Student: The target is the TRUD domain of Haemophilus influenzae tRNA pseudouridine synthase D: GFPNYFTEQRFGREGHNLTQALRWAQGEIKVKDRKKRSFYLSAARSEIFNLVVAARIAKGATNQVLPNDIVQLAGSHSWFKADEKEDLNALQVRLENQDILLTAPLIGEDILAASDIENEIVNQHSVFDPLMKQERMKAARRPLLMKAKGFSWAFEL

The starting design is a 67-residue minibinder: MRVFPVKLQFGSDISDDEVREILEYIMYLLKRYVAMKLGVPVDDITTTSEADPDEPNVYIIYIRVYD

Co-folded model of the target and the binder:
């Protein structure tokens, strides 16, 4: 099944929590309630994960192993980086055979650099870095679990 | 106004209702992504989708930026 990212509840409540998370990260509000801090951090992490997925869709890369992608072994929580020592063509075959899964990040203080597409999104949200450190958030990888294969036109942004 | 088309192909095993739900979520995500990339307010962006008349299981999302 899909993760909860596609529910109507996510759009409504995540929107409010994301707004509050940004205000908190920017120093516009102080957040003392532990439950609210957890909800706001979750909203920020989900938004950044979703933006990485959106970027891959926009660039037609939802079923393509990119240089430095962090990929997960199917059926396991083990992952590795497709760095310069990896054969990307061989990894692409493994992806097509569902032996490995593409991932996107949940940010945390210990996040690793990955593909250029992912790094661009993560770096654009560095306002959250002090909160990730303050709240001791551990970075994680989540499979993309995409049922759509993206084709995109030249997308000049 | 700028328009950015995005083509998506769905697997033949995905129901029409699930495709519709996925498209709505993808349009929401792309709107936020384009707003971030271009530095424009999300309120200045609209998204629509349509089925590709010539290719089964293919949909086109149109992202319109009013700047």

Where do they meet?

Tutor: The binder's first strand and following loop run beside target residues Ala148 to Leu157. Its first helix covers target Asn50, Ala54 and Ile57, with salt bridges to Glu47, Glu120 and Lys147. Every structure and outcome here is computed, and none is measured in a laboratory.

Student: The first step changes binder Ile26, which rests on target Ile57, to Leu. What happens?

Tutor: Predicted binding is reduced, so the start remains the running best. No reliable pose emerges, leaving no contacts to explain why leucine fares worse in this sequence.

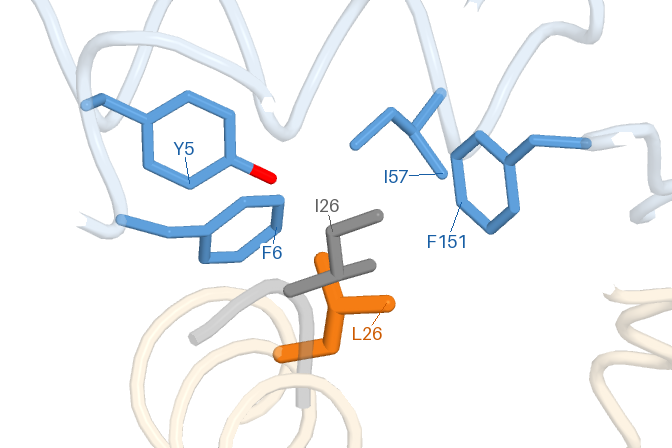
Ile26 to Leu, with the old side chain gray, the new one orange, and target Tyr5, Phe6, Ile57 and Phe151 blue. Dashes in these pictures mark polar contacts in a single prediction; the discussion ignores those that don't recur across predictions.

Student: What about Phe4 to Val, where the binder's strand touches target Leu157?

Tutor: Predicted binding is probably reduced, and Phe4 stays. Val4 meets target Phe155 instead, and binder Tyr33 also loses Leu157. Valine may be too short to fill this hydrophobic spot.

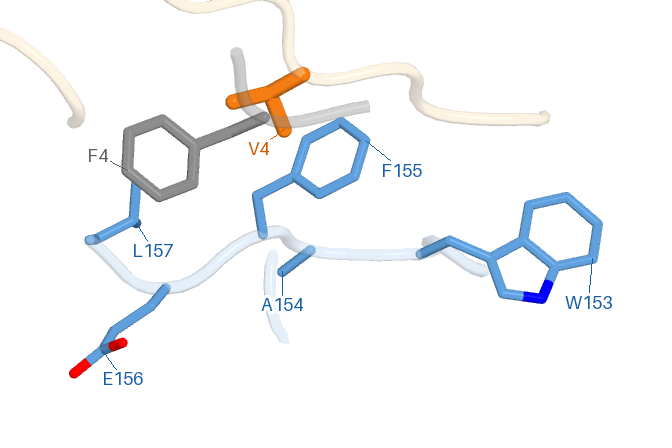
Phe4 to Val, beside target Trp153 through Leu157.

Student: And Glu24 to Phe with Arg32 to Lys, in the helix? Glu24 has no stable partner, while Arg32 pairs with target Glu47.

Tutor: Predicted binding is essentially unchanged, and neither is kept. Phe24 reaches target Phe11, and Lys32 preserves the salt bridge, suggesting that either positive side chain can serve.

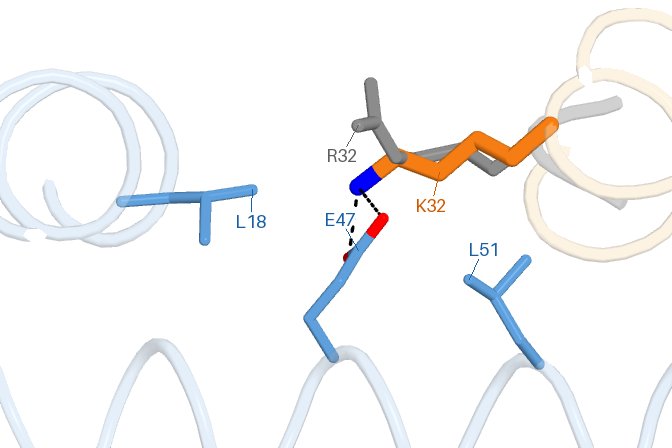
Arg32 to Lys, with target Leu18, Glu47 and Leu51.

Student: Suppose binder Phe4, against target Leu157, changes to Leu?

Tutor: That leaves predicted binding about the same, so Phe4 remains. Leu4 touches target Phe155 and Leu157, so a sizeable aliphatic group can apparently stand in for the ring.

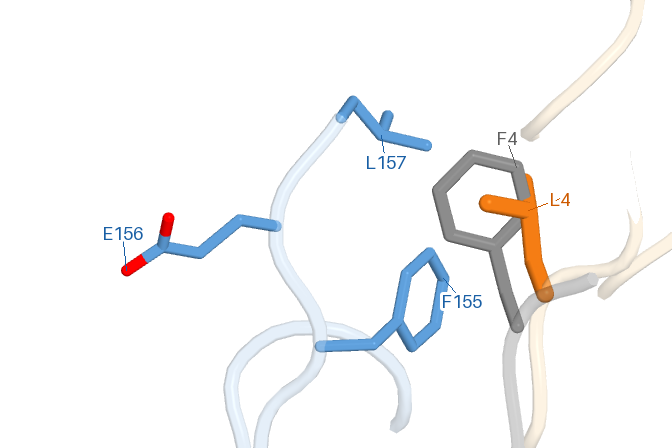
Phe4 to Leu, with target Phe155, Glu156 and Leu157.

Student: Next come Leu8 to Gln and Tyr25 to Lys. Strand residue Leu8 grazes target Ile57 and Phe151; helix residue Tyr25 lies against target Tyr5 and Phe6 and hydrogen-bonds to Asn50.

Tutor: Predicted binding holds roughly level, and the pair is dropped. In a shifted pose, Gln8 bonds backbone to backbone with target Phe151, while Lys25 retains only Tyr5. Gains and losses may cancel.

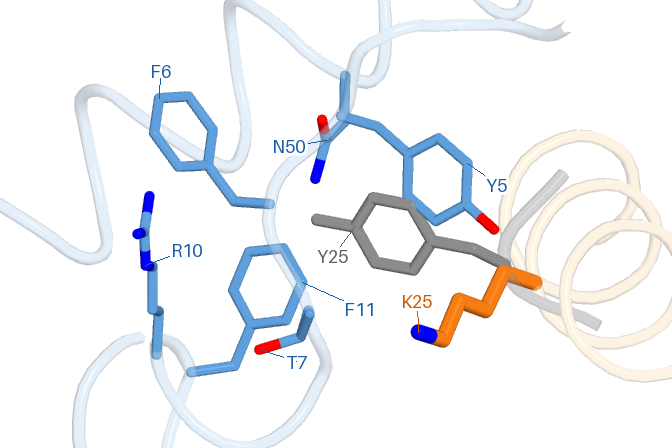
Tyr25 to Lys, with target Tyr5, Phe6 and Asn50.

Student: How about Ile22 to Thr with Ile26 to Val? In the helix, Ile22 contacts target Phe2 and Lys147, and Ile26 contacts target Ile57.

Tutor: Predicted binding is slightly improved, making this the running best. Thr22 only brushes Lys147, and Val26 keeps Ile57. Binder Lys7 and Gln9 gain backbone hydrogen bonds to target Ser152 and Gly150. Smaller helix side chains may let the strand settle, though neither change is isolated.

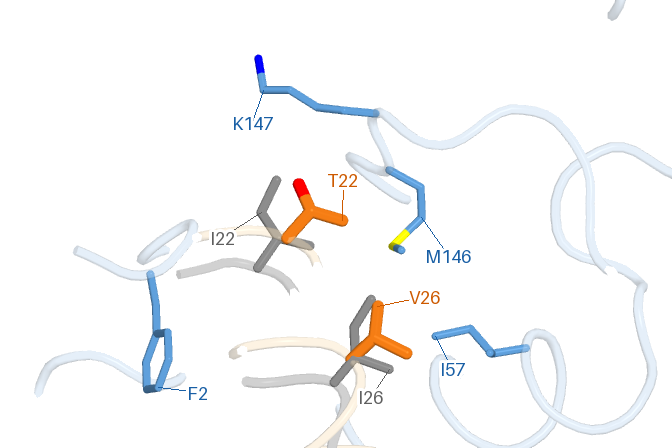
Ile26 to Val and Ile22 to Thr, with target Phe2, Ile57, Met146 and Lys147.

Student: Then Leu8 to Val with Gln9 to Arg, in the strand? Leu8 now sits on target Phe151, and Gln9 bonds to the backbone of target Lys149 and Gly150.

Tutor: Predicted binding is greatly improved, and both carry forward. Their own partners stay the same, but binder Tyr25 and Val26 gain target Met146, and Val26 also reaches Phe151. Valine's preference for strands might help, but the credit belongs to the pair.

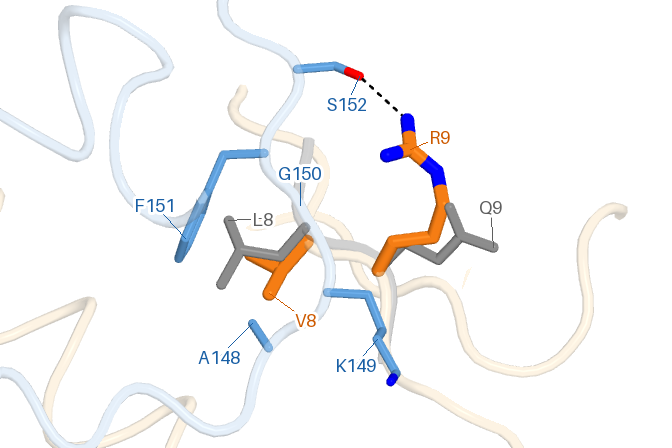
Gln9 to Arg and Leu8 to Val, along target Ala148 through Ser152.

Student: Binder Val26 now touches target Ile57, Met146 and Phe151. What does Val26 to Leu do?

Tutor: It improves predicted binding and joins the running best. Leu26 rests on Phe151, while binder Thr22 and Leu30 settle against target Lys147 and Ala54. Since leucine fared worse here in the starting design, its fit likely depends on the intervening changes.

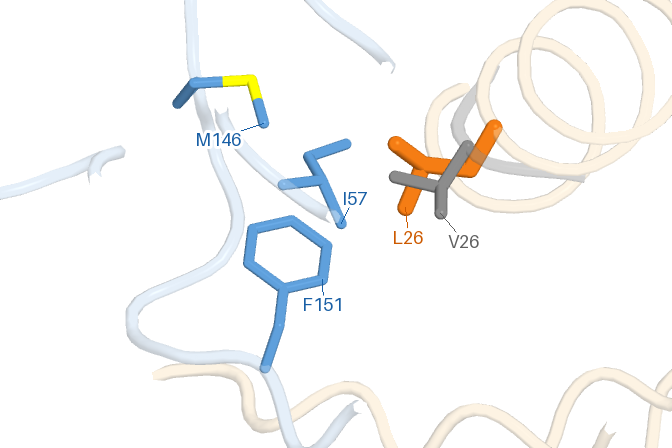
Val26 to Leu, with target Ile57, Met146 and Phe151.

Student: What of Phe4 to Asn with Ile14 to Ser? Phe4 covers target Phe155 and Leu157, and loop residue Ile14 skims target Lys147.

Tutor: Predicted binding is sharply reduced, so both are discarded. The binder shifts, Asn4 has no lasting contact, and Ser14 meets target Phe151. A polar amide plausibly suits the hydrophobic patch poorly, although either change could be responsible.

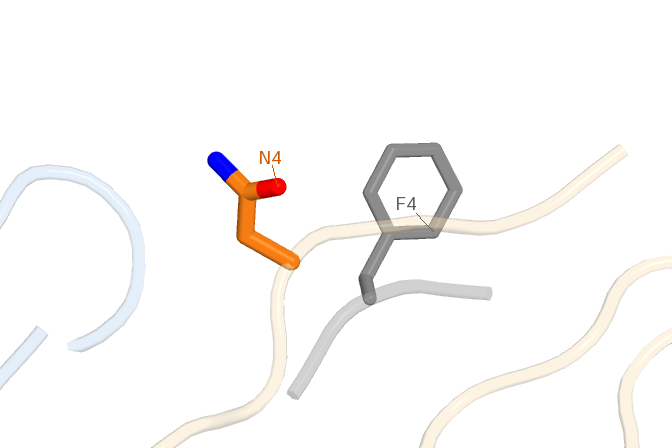
Phe4 to Asn, with the old binder laid onto the new pose.

Student: And Lys7 to Ser with Tyr33 to Leu? Lys7 touches target Ser152 and bonds to its backbone. From the helix, Tyr33 spans target Leu51, Ala54, Ala55, Ala58, Trp153 and Leu157.

Tutor: The reduction in predicted binding is large, and the running best stands. The binder cannot be placed with confidence. Leucine may fail to bridge the target's helix and loop as the ring does, but the change at Lys7 could also matter.

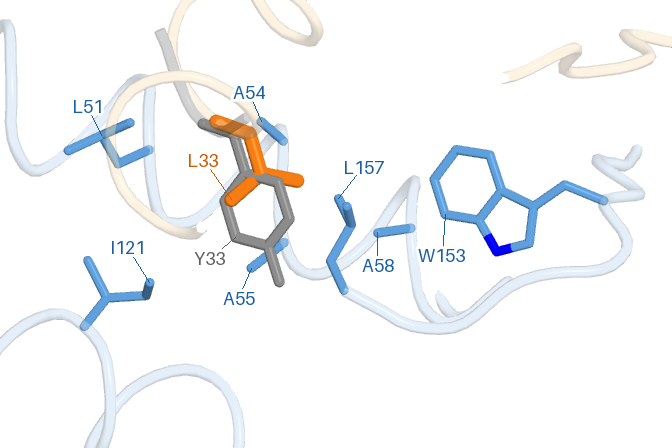
Tyr33 to Leu, with target Ala54, Ala58, Trp153 and Leu157.

Student: Binder Phe10, in the loop, leans on target Lys147 and Ala148. How does Phe10 to Glu fare?

Tutor: Predicted binding is greatly reduced, so Phe10 stays. Glu10 moves to target Phe151, and the strand pairing slips, with binder Arg9 now bonding to target Ser152. Despite the nearby lysine, this spot seems to favor nonpolar packing over a negative charge.

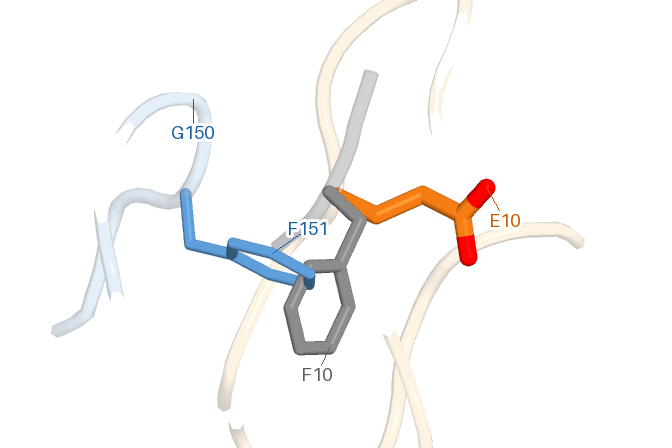
Phe10 to Glu near target Gly150 and Phe151, with the old binder laid onto the new pose.

Student: What about Tyr25 to Ile? The tyrosine touches target Phe6 and Asn50, hydrogen-bonding to the latter.

Tutor: This strongly reduces predicted binding and is not kept. The pose moves, putting Ile25 against target Phe2, Pro3 and Tyr5, and binder Phe4 loses its partners. Isoleucine cannot make the side-chain hydrogen bond, which may matter in this design, though lysine was tolerated in an earlier paired change.

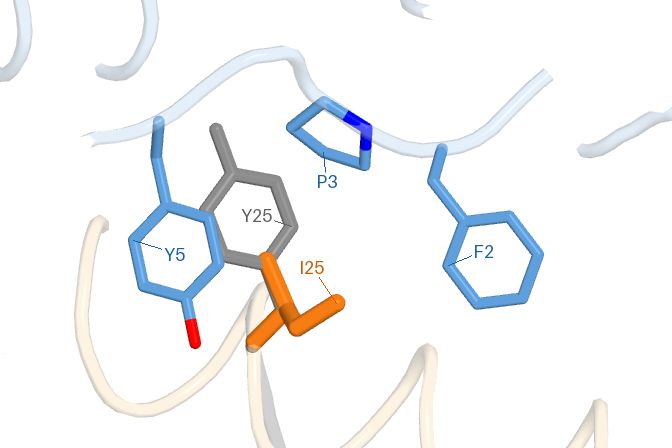
Tyr25 to Ile near target Phe2, Pro3 and Tyr5, with the old binder laid onto the new pose.

Student: And Leu29 to Ile, where the binder's helix meets target Val53 and Ala54?

Tutor: Predicted binding is improved, giving a new running best. Ile29 keeps both partners and adds target Asn50. Branching nearer the backbone probably fits this face of the target helix more closely.

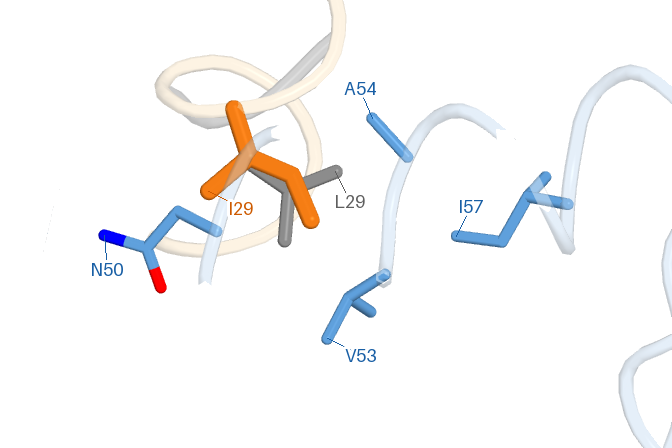
Leu29 to Ile, with target Asn50, Val53, Ala54 and Ile57.

Student: Next is Arg9 to Tyr with Gly11 to Tyr. Arg9 pairs with the backbone of target Lys149 and Gly150, and loop residue Gly11 hardly reaches Lys149.

Tutor: Predicted binding is about unchanged, and neither carries forward. Tyr9 keeps the backbone bonds and lies along target Gly150 to Ser152, while Tyr11 meets Lys149. Binder Phe10 and Ile14 lose target Lys147, perhaps offsetting the gains.

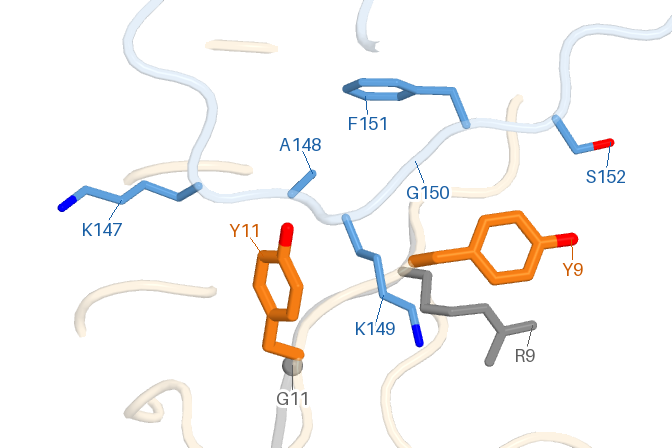
Arg9 to Tyr and Gly11 to Tyr, along target Lys147 through Ser152.

Student: What about Phe4 to Leu with Thr47 to Ile? Phe4 contacts target Phe155 and Leu157; Thr47, on the binder's second strand, has no regular partner.

Tutor: There is no real change in predicted binding, so the running best holds. Leu4 keeps only Phe155, and Ile47 reaches target Phe6. Leucine again looks like an adequate substitute.

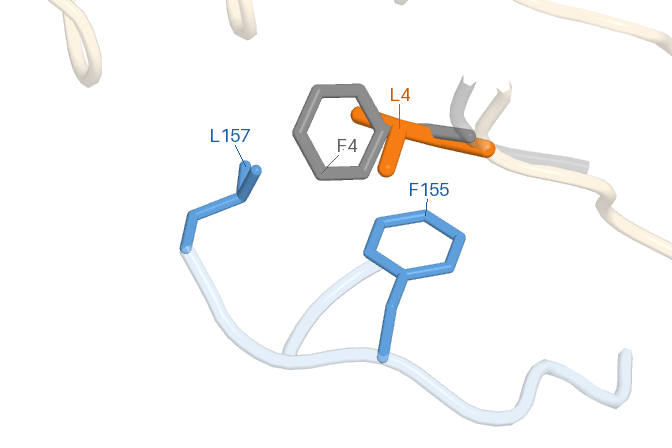
Phe4 to Leu, with target Phe155 and Leu157.

Student: And Pro53 to Glu, at a binder loop position with no persistent target contact?

Tutor: Predicted binding stays much the same, and Pro53 remains. Glu53 finds no partner either, which probably explains the indifference.

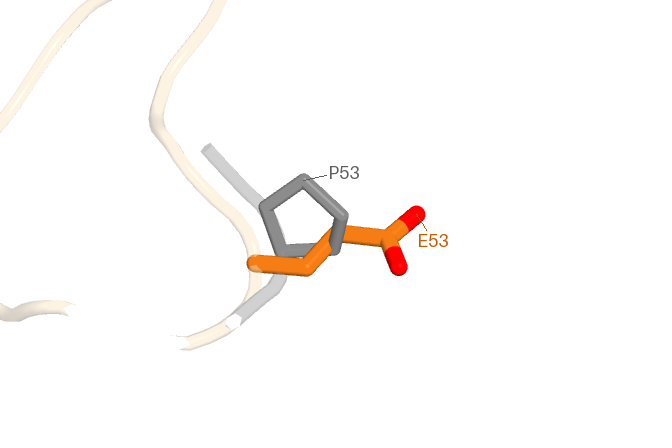
Pro53 to Glu in the binder.

Student: How does Phe4 to Trp do, at the contact with target Phe155 and Leu157?

Tutor: It leaves predicted binding effectively unchanged and is not adopted. Trp4 touches the same residues, so the larger ring seems to fit without adding much.

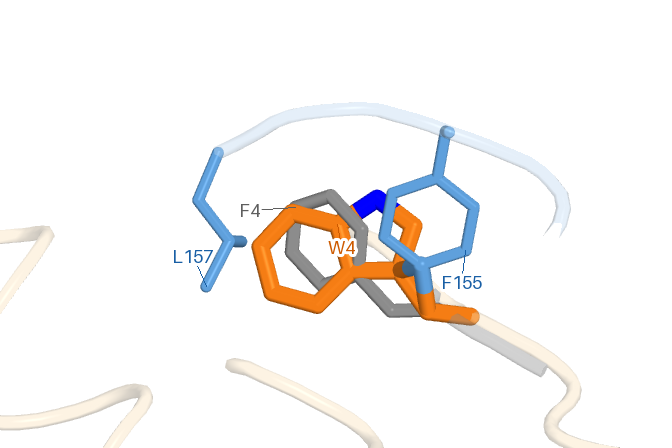
Phe4 to Trp, with target Phe155 and Leu157.

Student: What about Arg20 to Met with Met27 to Ile? Neither helix residue consistently touches the target.

Tutor: Predicted binding is reduced, and both are dropped. Met20 reaches target Phe2 and Tyr5, and Ile27 meets target Phe6. Meanwhile binder Phe10 and Ile14 lose target Lys147, and binder Met36 loses target Leu51. The new hydrophobic contacts may draw the binder away from more useful ones.

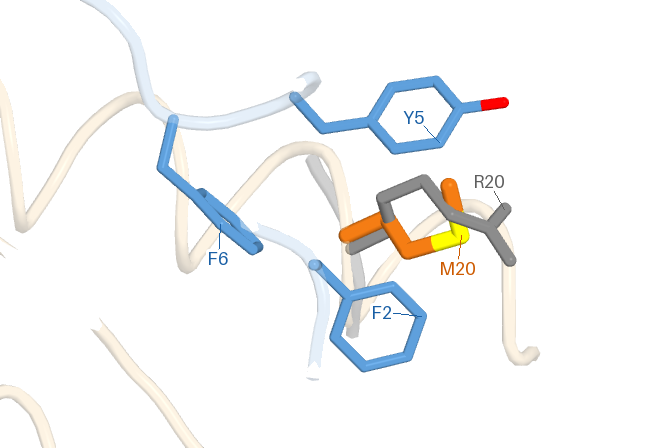
Arg20 to Met, with target Phe2, Tyr5 and Phe6.

Student: Which design is best overall?

Tutor: The one carrying Leu8 to Val, Gln9 to Arg, Ile22 to Thr, Ile26 to Leu and Leu29 to Ile. Its interface is modelled confidently, and predicted binding is greatly improved over the start. Its sequence is: MRVFPVKVRFGSDISDDEVRETLEYLMYILKRYVAMKLGVPVDDITTTSEADPDEPNVYIIYIRVYD

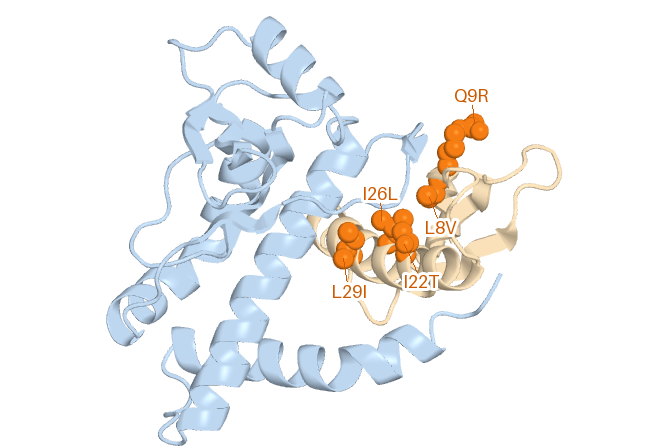
The final complex, with the target pale blue, the binder pale orange and side chains that differ from the start as orange spheres.

Student: So what does this target want from a binder?

Tutor: The predictions favor a strand paired with the backbone of target Lys149, Gly150 and Ser152. Along it, they favor a sizeable hydrophobic residue at binder position 4 (Phe, Leu or Trp), Val8 together with Arg9, and then Phe10 against target Lys147 and Ala148.

On the binder's helix, they favor Tyr25 bonding to target Asn50, Ile29 against target Val53 and Ala54, and Leu26 on target Phe151, the last in the company of Val8, Arg9 and Thr22. The best model also keeps binder Tyr33 between the target's helix and loop, with positive residues at binder positions 32 and 37 facing target Glu47 and Glu120.

In the binder, the predictions argue against Glu10, Ile25 and probably a small or polar residue at position 4, as well as the pairs Ser7 with Leu33 and Met20 with Ile27. Extra hydrophobic contacts near the target's N-terminus bring no predicted gain, so preserving the strand pairing and helix fit appears to matter more.